# Reading an antibody interface on a small metal-binding domain, one variant at a time

The target is a heavy-metal-associated domain-containing protein from Atribacterota, a family whose small domains typically bind metal ions through a pair of cysteines, here Cys10 and Cys13.

Target sequence: MKLKIEGMSCQHCVARVQKALQEVPGVLAVSVDLKKGEADITVKDGVTPQSLISAIKNAGYESKVI

The binder is an antibody Fv, a heavy and a light variable domain. Its residues carry the prefix H: or L:, while residues without a prefix belong to the target. Numbers simply count along each chain as shown.

Starting design: VH: QVQLQESGPGLVKPSETLSLTCTVSGGSISSSNADWGWIRQPPGKGLEWIGSIHNSERIDYNPSLKSRVTISVDTSKNQFSLKMNSMTAADTAVYYCAREGGTKVEIDGESINEIEQYWGQGTLVTVSS VL: QSALTQPPSVSGAPGQRVAISCTGSSANSGNRMIAHWYQQLPRTAPKLLIYGNDNRPSGVPDRFSGSQSGTSASLVITGLQPEDEADYFCQSVDVSSLAYVFGTGTKVTVL

In silico complex, binder last:
Amino acid sequence: MKLKIEGMSCQHCVARVQKALQEVPGVLAVSVDLKKGEADITVKDGVTPQSLISAIKNAGYESKVI
Amino acid sequence: QVQLQESGPGLVKPSETLSLTCTVSGGSISSSNADWGWIRQPPGKGLEWIGSIHNSERIDYNPSLKSRVTISVDTSKNQFSLKMNSMTAADTAVYYCAREGGTKVEIDGESINEIEQYWGQGTLVTVSS
Amino acid sequence: QSALTQPPSVSGAPGQRVAISCTGSSANSGNRMIAHWYQQLPRTAPKLLIYGNDNRPSGVPDRFSGSQSGTSASLVITGLQPEDEADYFCQSVDVSSLAYVFGTGTKVTVL
């Protein structure tokens, strides 16, 4: 599953997004690309894109599925 | 071009409080996503992050220093500051302020972030009686 | 707040390739390493060389490259030149504490 994330401007931003995503139940792996503003997330069955978008929003960033 | 300049005393007595200011020019401390940080380096040694403020709102500190460090921002003066209590000889170091931020750029229909960093020249703070 | 582990020094002749490792434990970071790399010349501020593991800022020569595997990152310098003699630091963030962590530093010597 791949998300586009707005507003990541520093390494600290990446860490906040990464922490928020890894804390979602069923997330297995997170790869965040600062330059592209993207996250590639490996999830178990039943994890919805909306749960990931909501976690990122709670961390302070807007995102969408791509 | 954004420029940062550290200012403050070069000599501090043991147990006293260090107060440093970073003055920002060529850009606004309150504009857009940026991380504004303090980093130190003891002579001949490595770099240690002290703390950062993000977008004049979120402040994070190095957990090992948090009990004696305060970072603040004055947007009207375009400055951010460091206070560190209870200084010891182990706190002798070059102190840097720095900025990390991104600019959104469109290349071939794709949006990417170009990451920029700006560092002050550093100021040596010696803790000596 | 453990520093990231780097070799204390590496050396190479002009034109050669050198590599610098940067290692955190999975227990410390909990995640894939996402590293910045800095070059520091004597008596100057660090300069960003690589960000987000493998991206070069404008103005950085393409003989500098970065990569990552697991909780480790690597900086490679090909075509080593005398001006590359400097200290090199990696930096990451401890995801659990949100603390920036620098590596222990590597002195590159050009023979």
């Amino acid at each position: 599953m791949k998300l586009k994330i707005e507003g990541m401007s520093c390494q600290h931003c990446v860490a906040r997004v990464q922490k928020a995503l890894q804390e979602v139940p069923g997330v297995l792996a997170v790869s965040v690309d600062l330059k592209k503003g993207e996250a590639d997330i490996t999830v178990k069955d039943g994890v919805t894109p909306q749960s990931l978008i909501s976690a990122i929003k709670n961390a302070g960033y807007e995102s969408k599925v791509i | 071009q954004v420029q940062l300049q550290e200012s403050g005393p070069g000599l501090v007595k043991p147990s006293e409080t260090l107060s440093l200011t970073c003055t920002v020019s060529g850009g606004s401390i309150s504009s857009s996503n940026a991380d504004w940080g303090w980093i130190r380096q003891p002579p001949g040694k490595g770099l240690e992050w002290i703390g950062s403020i993000h977008n004049s709102e979120r402040i994070d500190y190095n957990p090992s220093l948090k009990s004696r460090v305060t970072i603040s921002v004055d947007t009207s003066k375009n400055q951010f500051s460091l206070k560190m209590n209870s200084m010891t000889a182990a706190d002798t170091a070059v102190y840097y302020c720095a900025r990390e931020g991104g600019t959104k750029v469109e290349i071939d229909g794709e949006s990417i972030n170009e990451i920029e960093q700006y560092w002050g020249q550093g100021t040596l703070v010696t803790v000596s009686s | 707040q453990s520093a990231l582990t780097q070799p204390p020094s590496v050396s190479g002749a002009p034109g050669q390739r050198v590599a610098i490792s940067c290692t955190g434990s999975s227990a410390n970071s909990g995640n894939r390493m996402i590293a910045h790399w800095y070059q520091q010349l004597p008596r100057t501020a660090p300069k960003l060389l690589i960000y987000g593991n493998d991206n070069r800022p404008s103005g950085v020569p393409d003989r500098f490259s970065g990569s990552q595997s697991g909780t480790s990152a690597s900086l490679v310098i090909t075509g080593l030149q005398p001006e590359d003699e400097a200290d090199y630091f990696c930096q990451s963030v401890d995801v659990s504490s949100l603390a920036y962590v620098f590596g222990t530093g590597t002195k590159v010597t050009v023979l």

Structures and outcomes alike are computed, not measured: each statement about binding is a prediction read from a modeled interface.

In the starting model, the antibody sits over the target's first helix and the loops beside it. The heavy chain covers the loop around Ser9 and Cys10. H:Asp60 forms a salt bridge with Arg16, H:Lys104 forms another with Glu6, and H:Asn113 reaches Met8, Leu34 and Lys35. The light chain lies along the helix, with L:Val93, L:Val95, L:Leu98 and L:Tyr100 spread over Gln11 to Lys19. This design is the first template, and each variant is compared with the template of the moment.

## Around Ser9, Cys10 and the start of the helix

Adding H:Ala34Leu/L:Ser96Ile to the template should make binding no different, so the template stays. H:Ala34, in the first heavy loop, only grazes Ser9, and the larger leucine finds no steady partner. L:Ser96, in the third light loop, bonds to Lys19 through its backbone, and isoleucine keeps that bond. Probably neither original side chain was doing much.

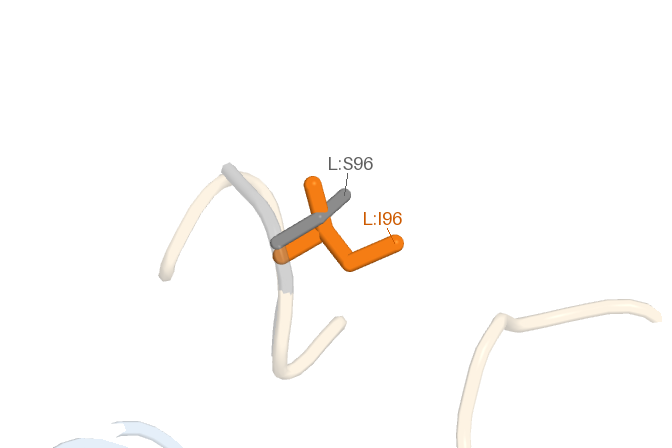
L:Ser96Ile, with the old side chain in gray and the new one in orange; no target residue is close enough to be drawn in blue. These views use one predicted model apiece and draw its polar contacts as dashes; the discussion ignores those that don't recur across predictions.

Swapped into the template, the H:Gly102Ala/L:Arg32Glu change is predicted to boost binding to the target, and this variant becomes the new template. In the third heavy loop, H:Gly102 hardly meets Ser9, whereas alanine rests against it. In the first light loop, L:Arg32 lies against Ser31, and glutamate makes only slight contact there. The extra methyl group at H:102 may help, but the two mutations arrive together and cannot be credited separately.

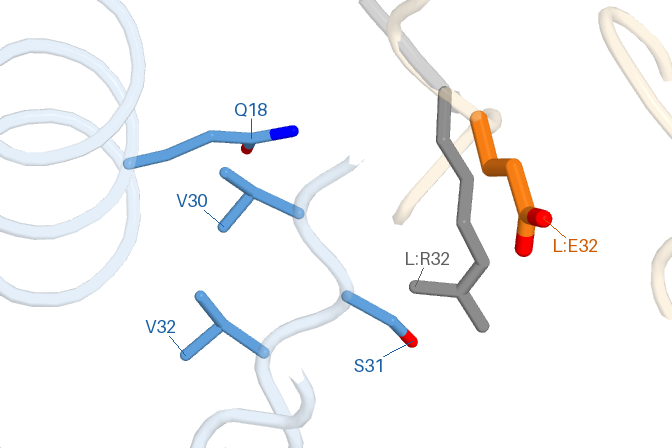
L:Arg32Glu near Gln18, Val30, Ser31 and Val32.

The predicted affinity of the H:Asp35Ser/L:Val93Gly variant, set against the template, comes out behind, and the template is kept. H:Asp35, in the first heavy loop, sits against Cys10, a contact that serine nearly gives up. L:Val93, in the third light loop, covers Gln11 and Ala15, and glycine has no side chain to do so. New hydrogen bonds appear elsewhere, including one from H:Asp60 to His12, but the likeliest reading is that they don't repay the lost surface.

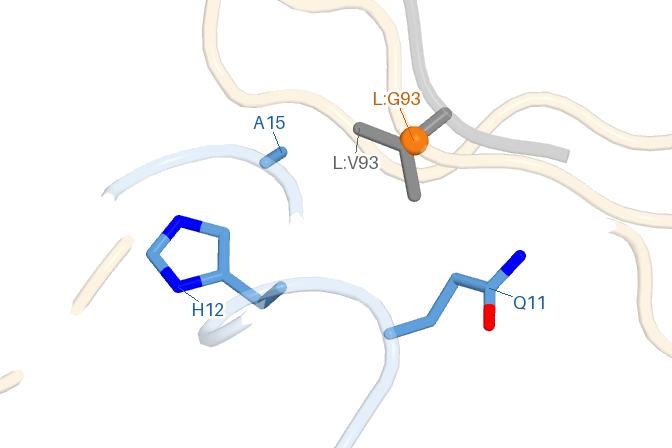
L:Val93Gly near Gln11, His12 and Ala15.

Carrying H:Asp60Ser/L:Tyr100Glu, the binder is expected to form an interaction with the target that matches that of the template, which therefore remains in place. H:Asp60, in the second heavy loop, touches His12 and pairs with Arg16; serine loses the salt bridge and most of the contact. L:Tyr100 lies on Gln11 and His12 and hydrogen-bonds to the backbone of His12, while glutamate barely reaches that residue. L:Ile34 gains contact with Val32, and L:Val93 with His12. Losses this large might have been expected to lower the predicted affinity, so the contacts don't fully explain this result.

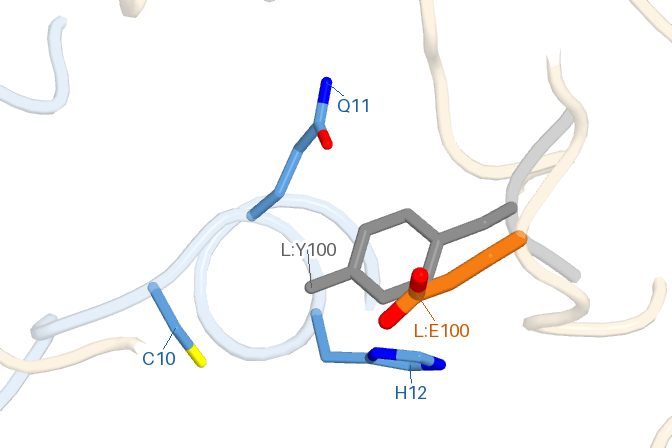
L:Tyr100Glu near Cys10, Gln11 and His12.

## The third heavy loop and its neighbors

Adding H:Glu100Gln/H:Asn113Asp to the template should make binding much weaker, and the template is unchanged. Both residues are in the third heavy loop. Glutamine at H:100 still sits on Cys10 and hydrogen-bonds to the backbone of Gln11. At H:113 the change is drastic: asparagine's side chain bonds to the backbones of Met8 and Leu34, its own backbone pairs with that of Lys35, and aspartate keeps none of this. Nearby, H:Lys104 loses Glu6, H:Ser111 loses Lys4 and H:Ile112 loses Lys35. The contact losses point to H:113, though no variant tests it alone.

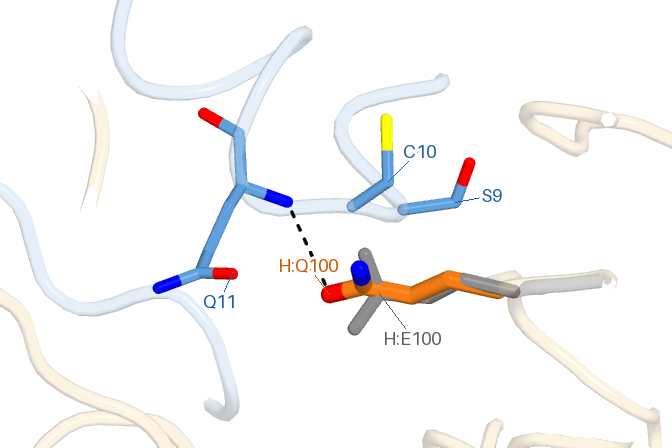
H:Glu100Gln near Ser9, Cys10 and Gln11.

Swapped into the template, the H:Asn113His/L:Ile34Thr change is predicted to impair binding to the target, so it isn't carried forward. Histidine at H:113 keeps the backbone pairing and the contact with Lys35 but loses the side-chain bonds to Met8 and Leu34. In the first light loop, L:Ile34 bonds to Gln11 through its backbone, as threonine does too. Aspartate and histidine both lose the bonds that asparagine's amide makes, which may be why neither does well in the predictions.

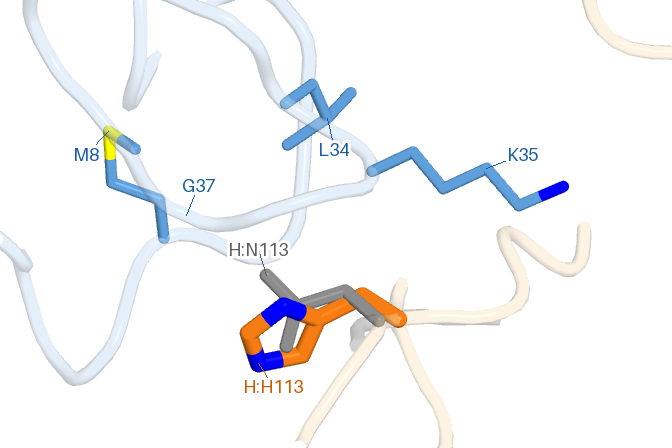
H:Asn113His near Met8, Leu34, Lys35 and Gly37.

The predicted affinity of the H:Ser52Lys/L:Asn55Gly variant, set against the template, comes out behind, and the template stands. H:Ser52, in the second heavy loop, just brushes His12; lysine packs against it and hydrogen-bonds to it. In the second light loop, L:Asn55 rests on Lys35, and glycine mostly lets go. Further away, H:Asn33 loses its backbone bond to Ser9, H:Glu100 its bond to the backbone of Gln11, and L:Val95 its contact with Gln18. The gain at His12 apparently doesn't cover these losses.

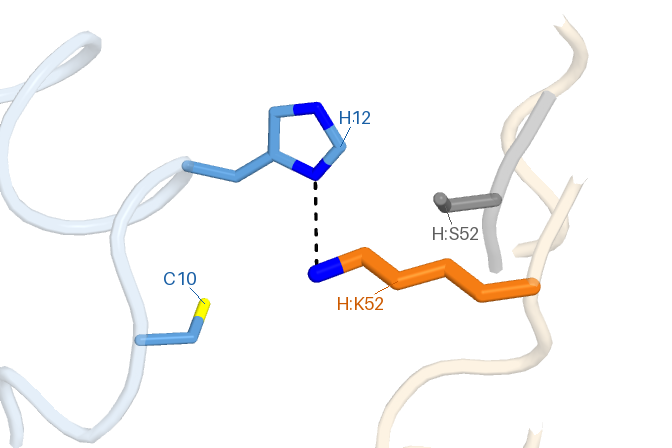
H:Ser52Lys near Cys10 and His12.

## The light chain against the helix

Carrying L:Tyr51Ile/L:Leu98Pro, the binder is expected to form an interaction with the target that is far weaker than that of the template, which stays as it is. L:Tyr51, a framework residue, only skims Leu34 and Lys35, and isoleucine finds nothing steady. L:Leu98, in the third light loop, covers Ala15, Arg16 and Lys19 while its backbone bonds to His12. Proline retains only some contact with His12, and L:Ser96 loses its backbone bond to Lys19. Proline's rigid ring may disturb the loop as well as removing leucine's greasy surface.

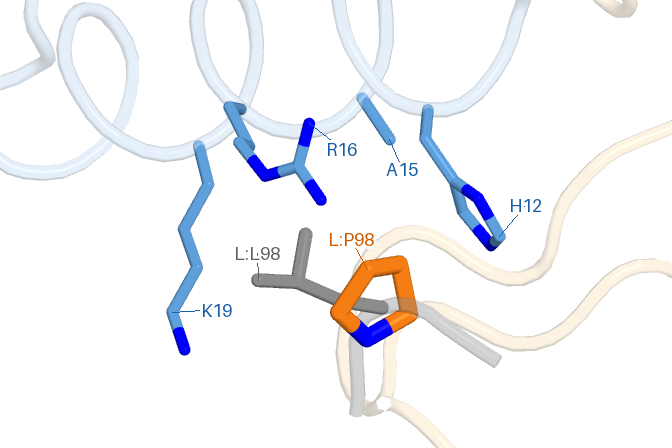
L:Leu98Pro near His12, Ala15, Arg16 and Lys19.

Adding H:Ala102Lys/L:His36Gln to the template should make binding weaker, so neither mutation is kept. Lysine at H:102 contacts Met8 as well as Ser9 and hydrogen-bonds to the backbone of Met8. L:His36, in the first light loop, lies on Gln11; glutamine does the same and adds a hydrogen bond. Yet the salt bridge between H:Lys104 and Glu6 disappears, along with H:Ser111's backbone bond to Lys4 and H:Glu100's bond to the backbone of Gln11. Perhaps the long lysine crowds a spot that suits a small side chain.

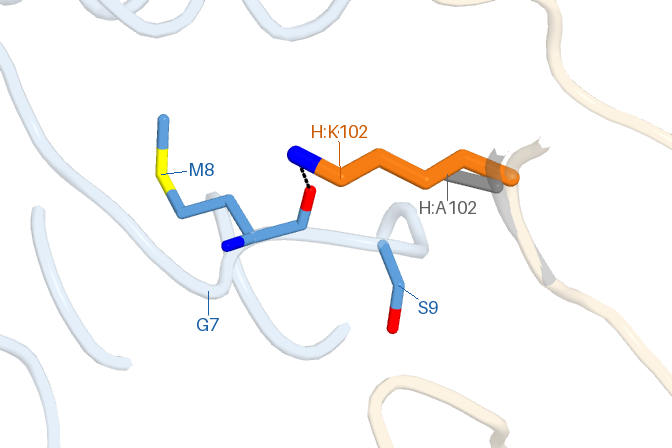
H:Ala102Lys near Gly7, Met8 and Ser9.

Swapped into the template, the H:Ile115Leu/L:Val93Lys change is predicted to impair binding to the target severely, and the template holds. At the end of the third heavy loop, H:Ile115 touches Ser9 and Leu34, and leucine keeps only Leu34. Lysine at L:93 still meets Gln11 and Ala15 and adds His12, but H:Asp60 loses its salt bridge with Arg16 and H:Trp49 its contact with His12. One possible reason is that L:93 faces the small, nonpolar Ala15, which suits valine better than a charged lysine or a bare glycine.

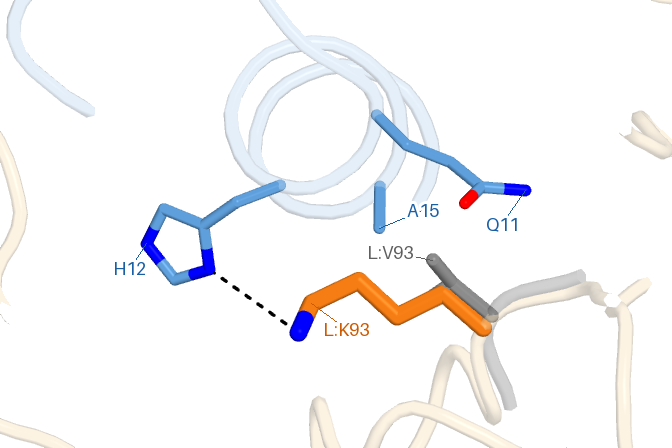
L:Val93Lys near Gln11, His12 and Ala15.

## The first loops of both chains

The predicted affinity of the H:Asp35Glu/L:Ile34Asn variant, set against the template, comes out ahead, and this variant takes over as the template. Glutamate at H:35 keeps the negative charge on a longer side chain. It still touches Cys10, and now also packs against His12, hydrogen-bonds to it and forms a salt bridge with Arg16. L:Asn34 keeps the backbone bond to Gln11, adds contact with Val14 and hydrogen-bonds to the backbone of Val32. H:His54 also gains Ser9 and Cys13. Both mutations bring new contacts, so the gain can't be assigned to either one.

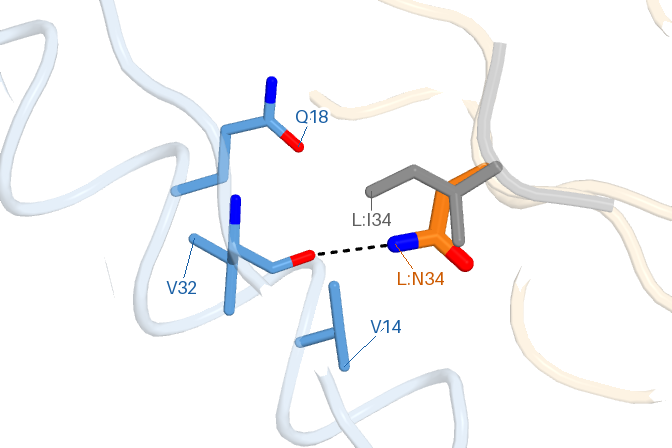
L:Ile34Asn near Val14, Gln18 and Val32.

Carrying L:Ser29Gly/L:Asn31Val, the binder is expected to form an interaction with the target that matches that of the template, so nothing changes hands. Both positions are in the first light loop. L:Ser29 has no steady contact, and neither does glycine. L:Asn31 touches Gln18 and Gln22 and hydrogen-bonds to Gln22, while valine touches only Gln22. The lost hydrogen bond seems to matter little, perhaps because valine still covers part of the same surface.

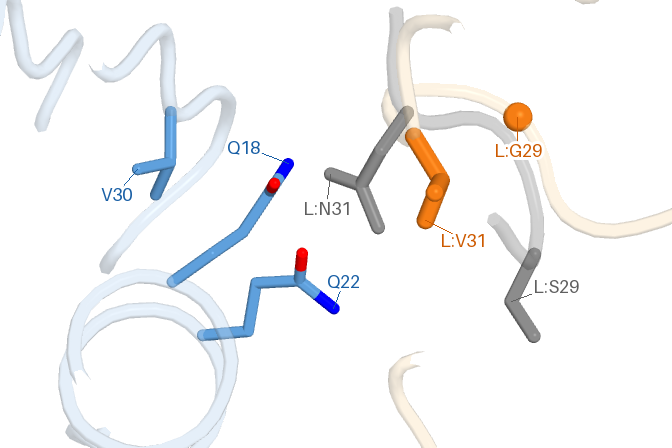
L:Asn31Val and L:Ser29Gly near Gln18, Gln22 and Val30.

## Across the light loops and back to the heavy chain

Adding L:Tyr51Asp/L:Val95Gln to the template should make binding weaker, and the template is retained. Aspartate at L:51 loses tyrosine's faint contact with Leu34 and Lys35. L:Val95, in the third light loop, packs against Gln18 and Lys19; glutamine replaces this with a single hydrogen bond to Gln18. The salt bridge between H:Glu35 and Arg16 is also lost, as is H:Asn113's bond to the backbone of Met8. Swapping nonpolar contact for one polar bond may be a poor trade here, though L:Tyr51Asp could contribute.

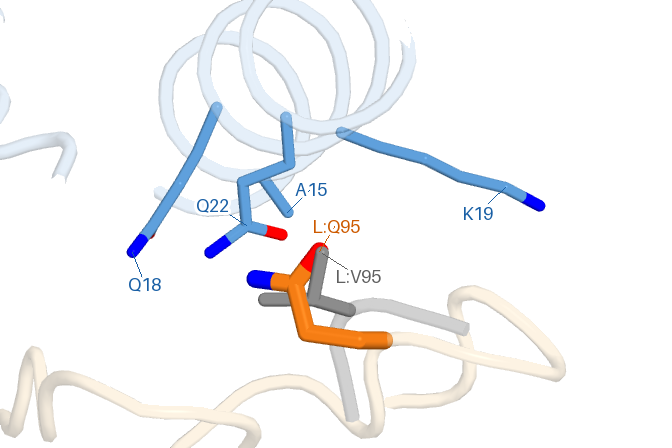
L:Val95Gln near Ala15, Gln18, Lys19 and Gln22.

Swapped into the template, the H:Ala102Phe/L:Leu98Thr change is predicted to impair binding to the target by a wide margin, leaving the template as it was. Phenylalanine at H:102 spreads over Ser9, Cys10 and Leu34, but H:Ile115 loses Leu34 and H:Glu35 loses Arg16. Threonine at L:98 keeps the backbone bond to His12 and drops Ala15, Arg16 and Lys19. Proline drops those same three contacts, so leucine's larger nonpolar side chain is probably what this spot needs.

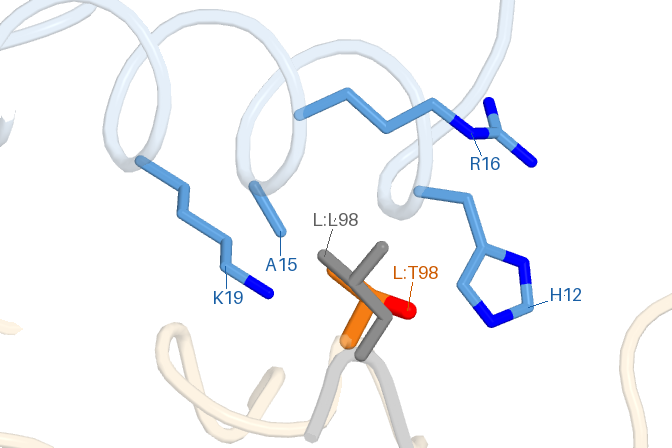
L:Leu98Thr near His12, Ala15, Arg16 and Lys19.

The predicted affinity of the L:Ser29Gly/L:Ala35Val variant, set against the template, comes out even, so the template remains. L:Ser29 again has no contact to lose. L:Ala35, also in the first light loop, barely meets Gln11, and valine does no more. L:Asn31 trades its hydrogen bond to Gln22 for one to the backbone of Val30. With so little changed, an even result is unsurprising.

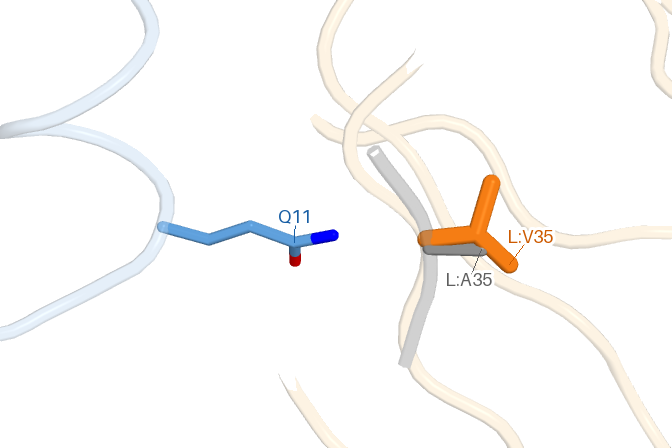
L:Ala35Val near Gln11.

Carrying H:Ser111Ile/L:Asn31Val, the binder is expected to form an interaction with the target that matches that of the template, which is again kept. H:Ser111, in the third heavy loop, bonds to Lys4 through its backbone, and isoleucine does likewise. Valine at L:31 stays against Gln18 and Gln22 without the hydrogen bond to Gln22. Neighboring backbones in the loop pick up bonds to Gln18, Gln22 and Val30, which may help to offset that loss.

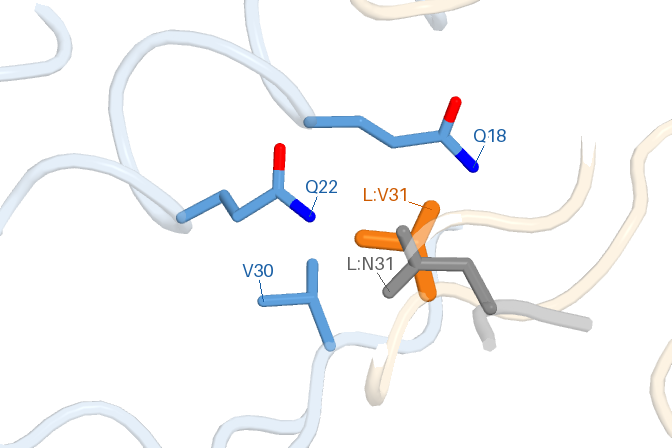
L:Asn31Val near Gln18, Gln22 and Val30.

The best design overall is therefore the variant that introduced H:Asp35Glu/L:Ile34Asn on top of H:Gly102Ala/L:Arg32Glu. It is predicted to bind better than the starting design.

Final design: VH: QVQLQESGPGLVKPSETLSLTCTVSGGSISSSNAEWGWIRQPPGKGLEWIGSIHNSERIDYNPSLKSRVTISVDTSKNQFSLKMNSMTAADTAVYYCAREGATKVEIDGESINEIEQYWGQGTLVTVSS VL: QSALTQPPSVSGAPGQRVAISCTGSSANSGNEMNAHWYQQLPRTAPKLLIYGNDNRPSGVPDRFSGSQSGTSASLVITGLQPEDEADYFCQSVDVSSLAYVFGTGTKVTVL

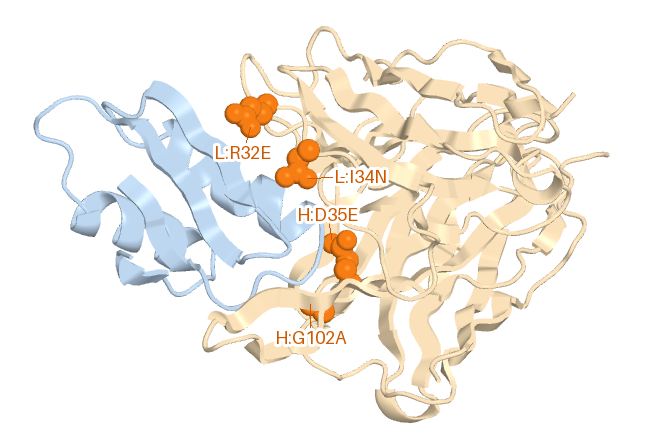
The whole final complex, with the target in pale blue, the binder in pale orange and the side chains that differ from the start as orange spheres.

## What this target wants from a binder

Along the helix, the predictions favor nonpolar side chains of the right size in the third light loop. L:98 wants leucine over Ala15, Arg16 and Lys19, and both proline and threonine accompany large predicted losses. L:93 favors valine over glycine or lysine, and L:95 probably favors valine over glutamine. Every one of these changes came with a partner, so the size of each effect is uncertain.

Beside the helix, H:113 wants asparagine, whose side chain holds the backbones of Met8 and Leu34. H:102 favors something small: alanine is part of a predicted gain, while lysine and phenylalanine touch more of the target yet appear in variants that are predicted to do worse. At H:35 the predictions favor an acid long enough to reach both His12 and Arg16, and at L:34 asparagine looks more promising than threonine, though those two gains arrive together.

Other positions look tolerant. L:29, L:31 and L:35 accept the changes tried, and H:111 and L:96 keep their bonds through the backbone whatever the side chain. Even losing H:Asp60's salt bridge and L:Tyr100's contacts together leaves the prediction level, so a listed contact is not always a decisive one.

What to avoid, as far as the predictions go, is bulk at H:102, polar or missing side chains where the light chain meets Ala15 and its neighbors, and any replacement at H:113 that gives up asparagine's bonds. A new contact appears to be worth little if it costs the established ones around it.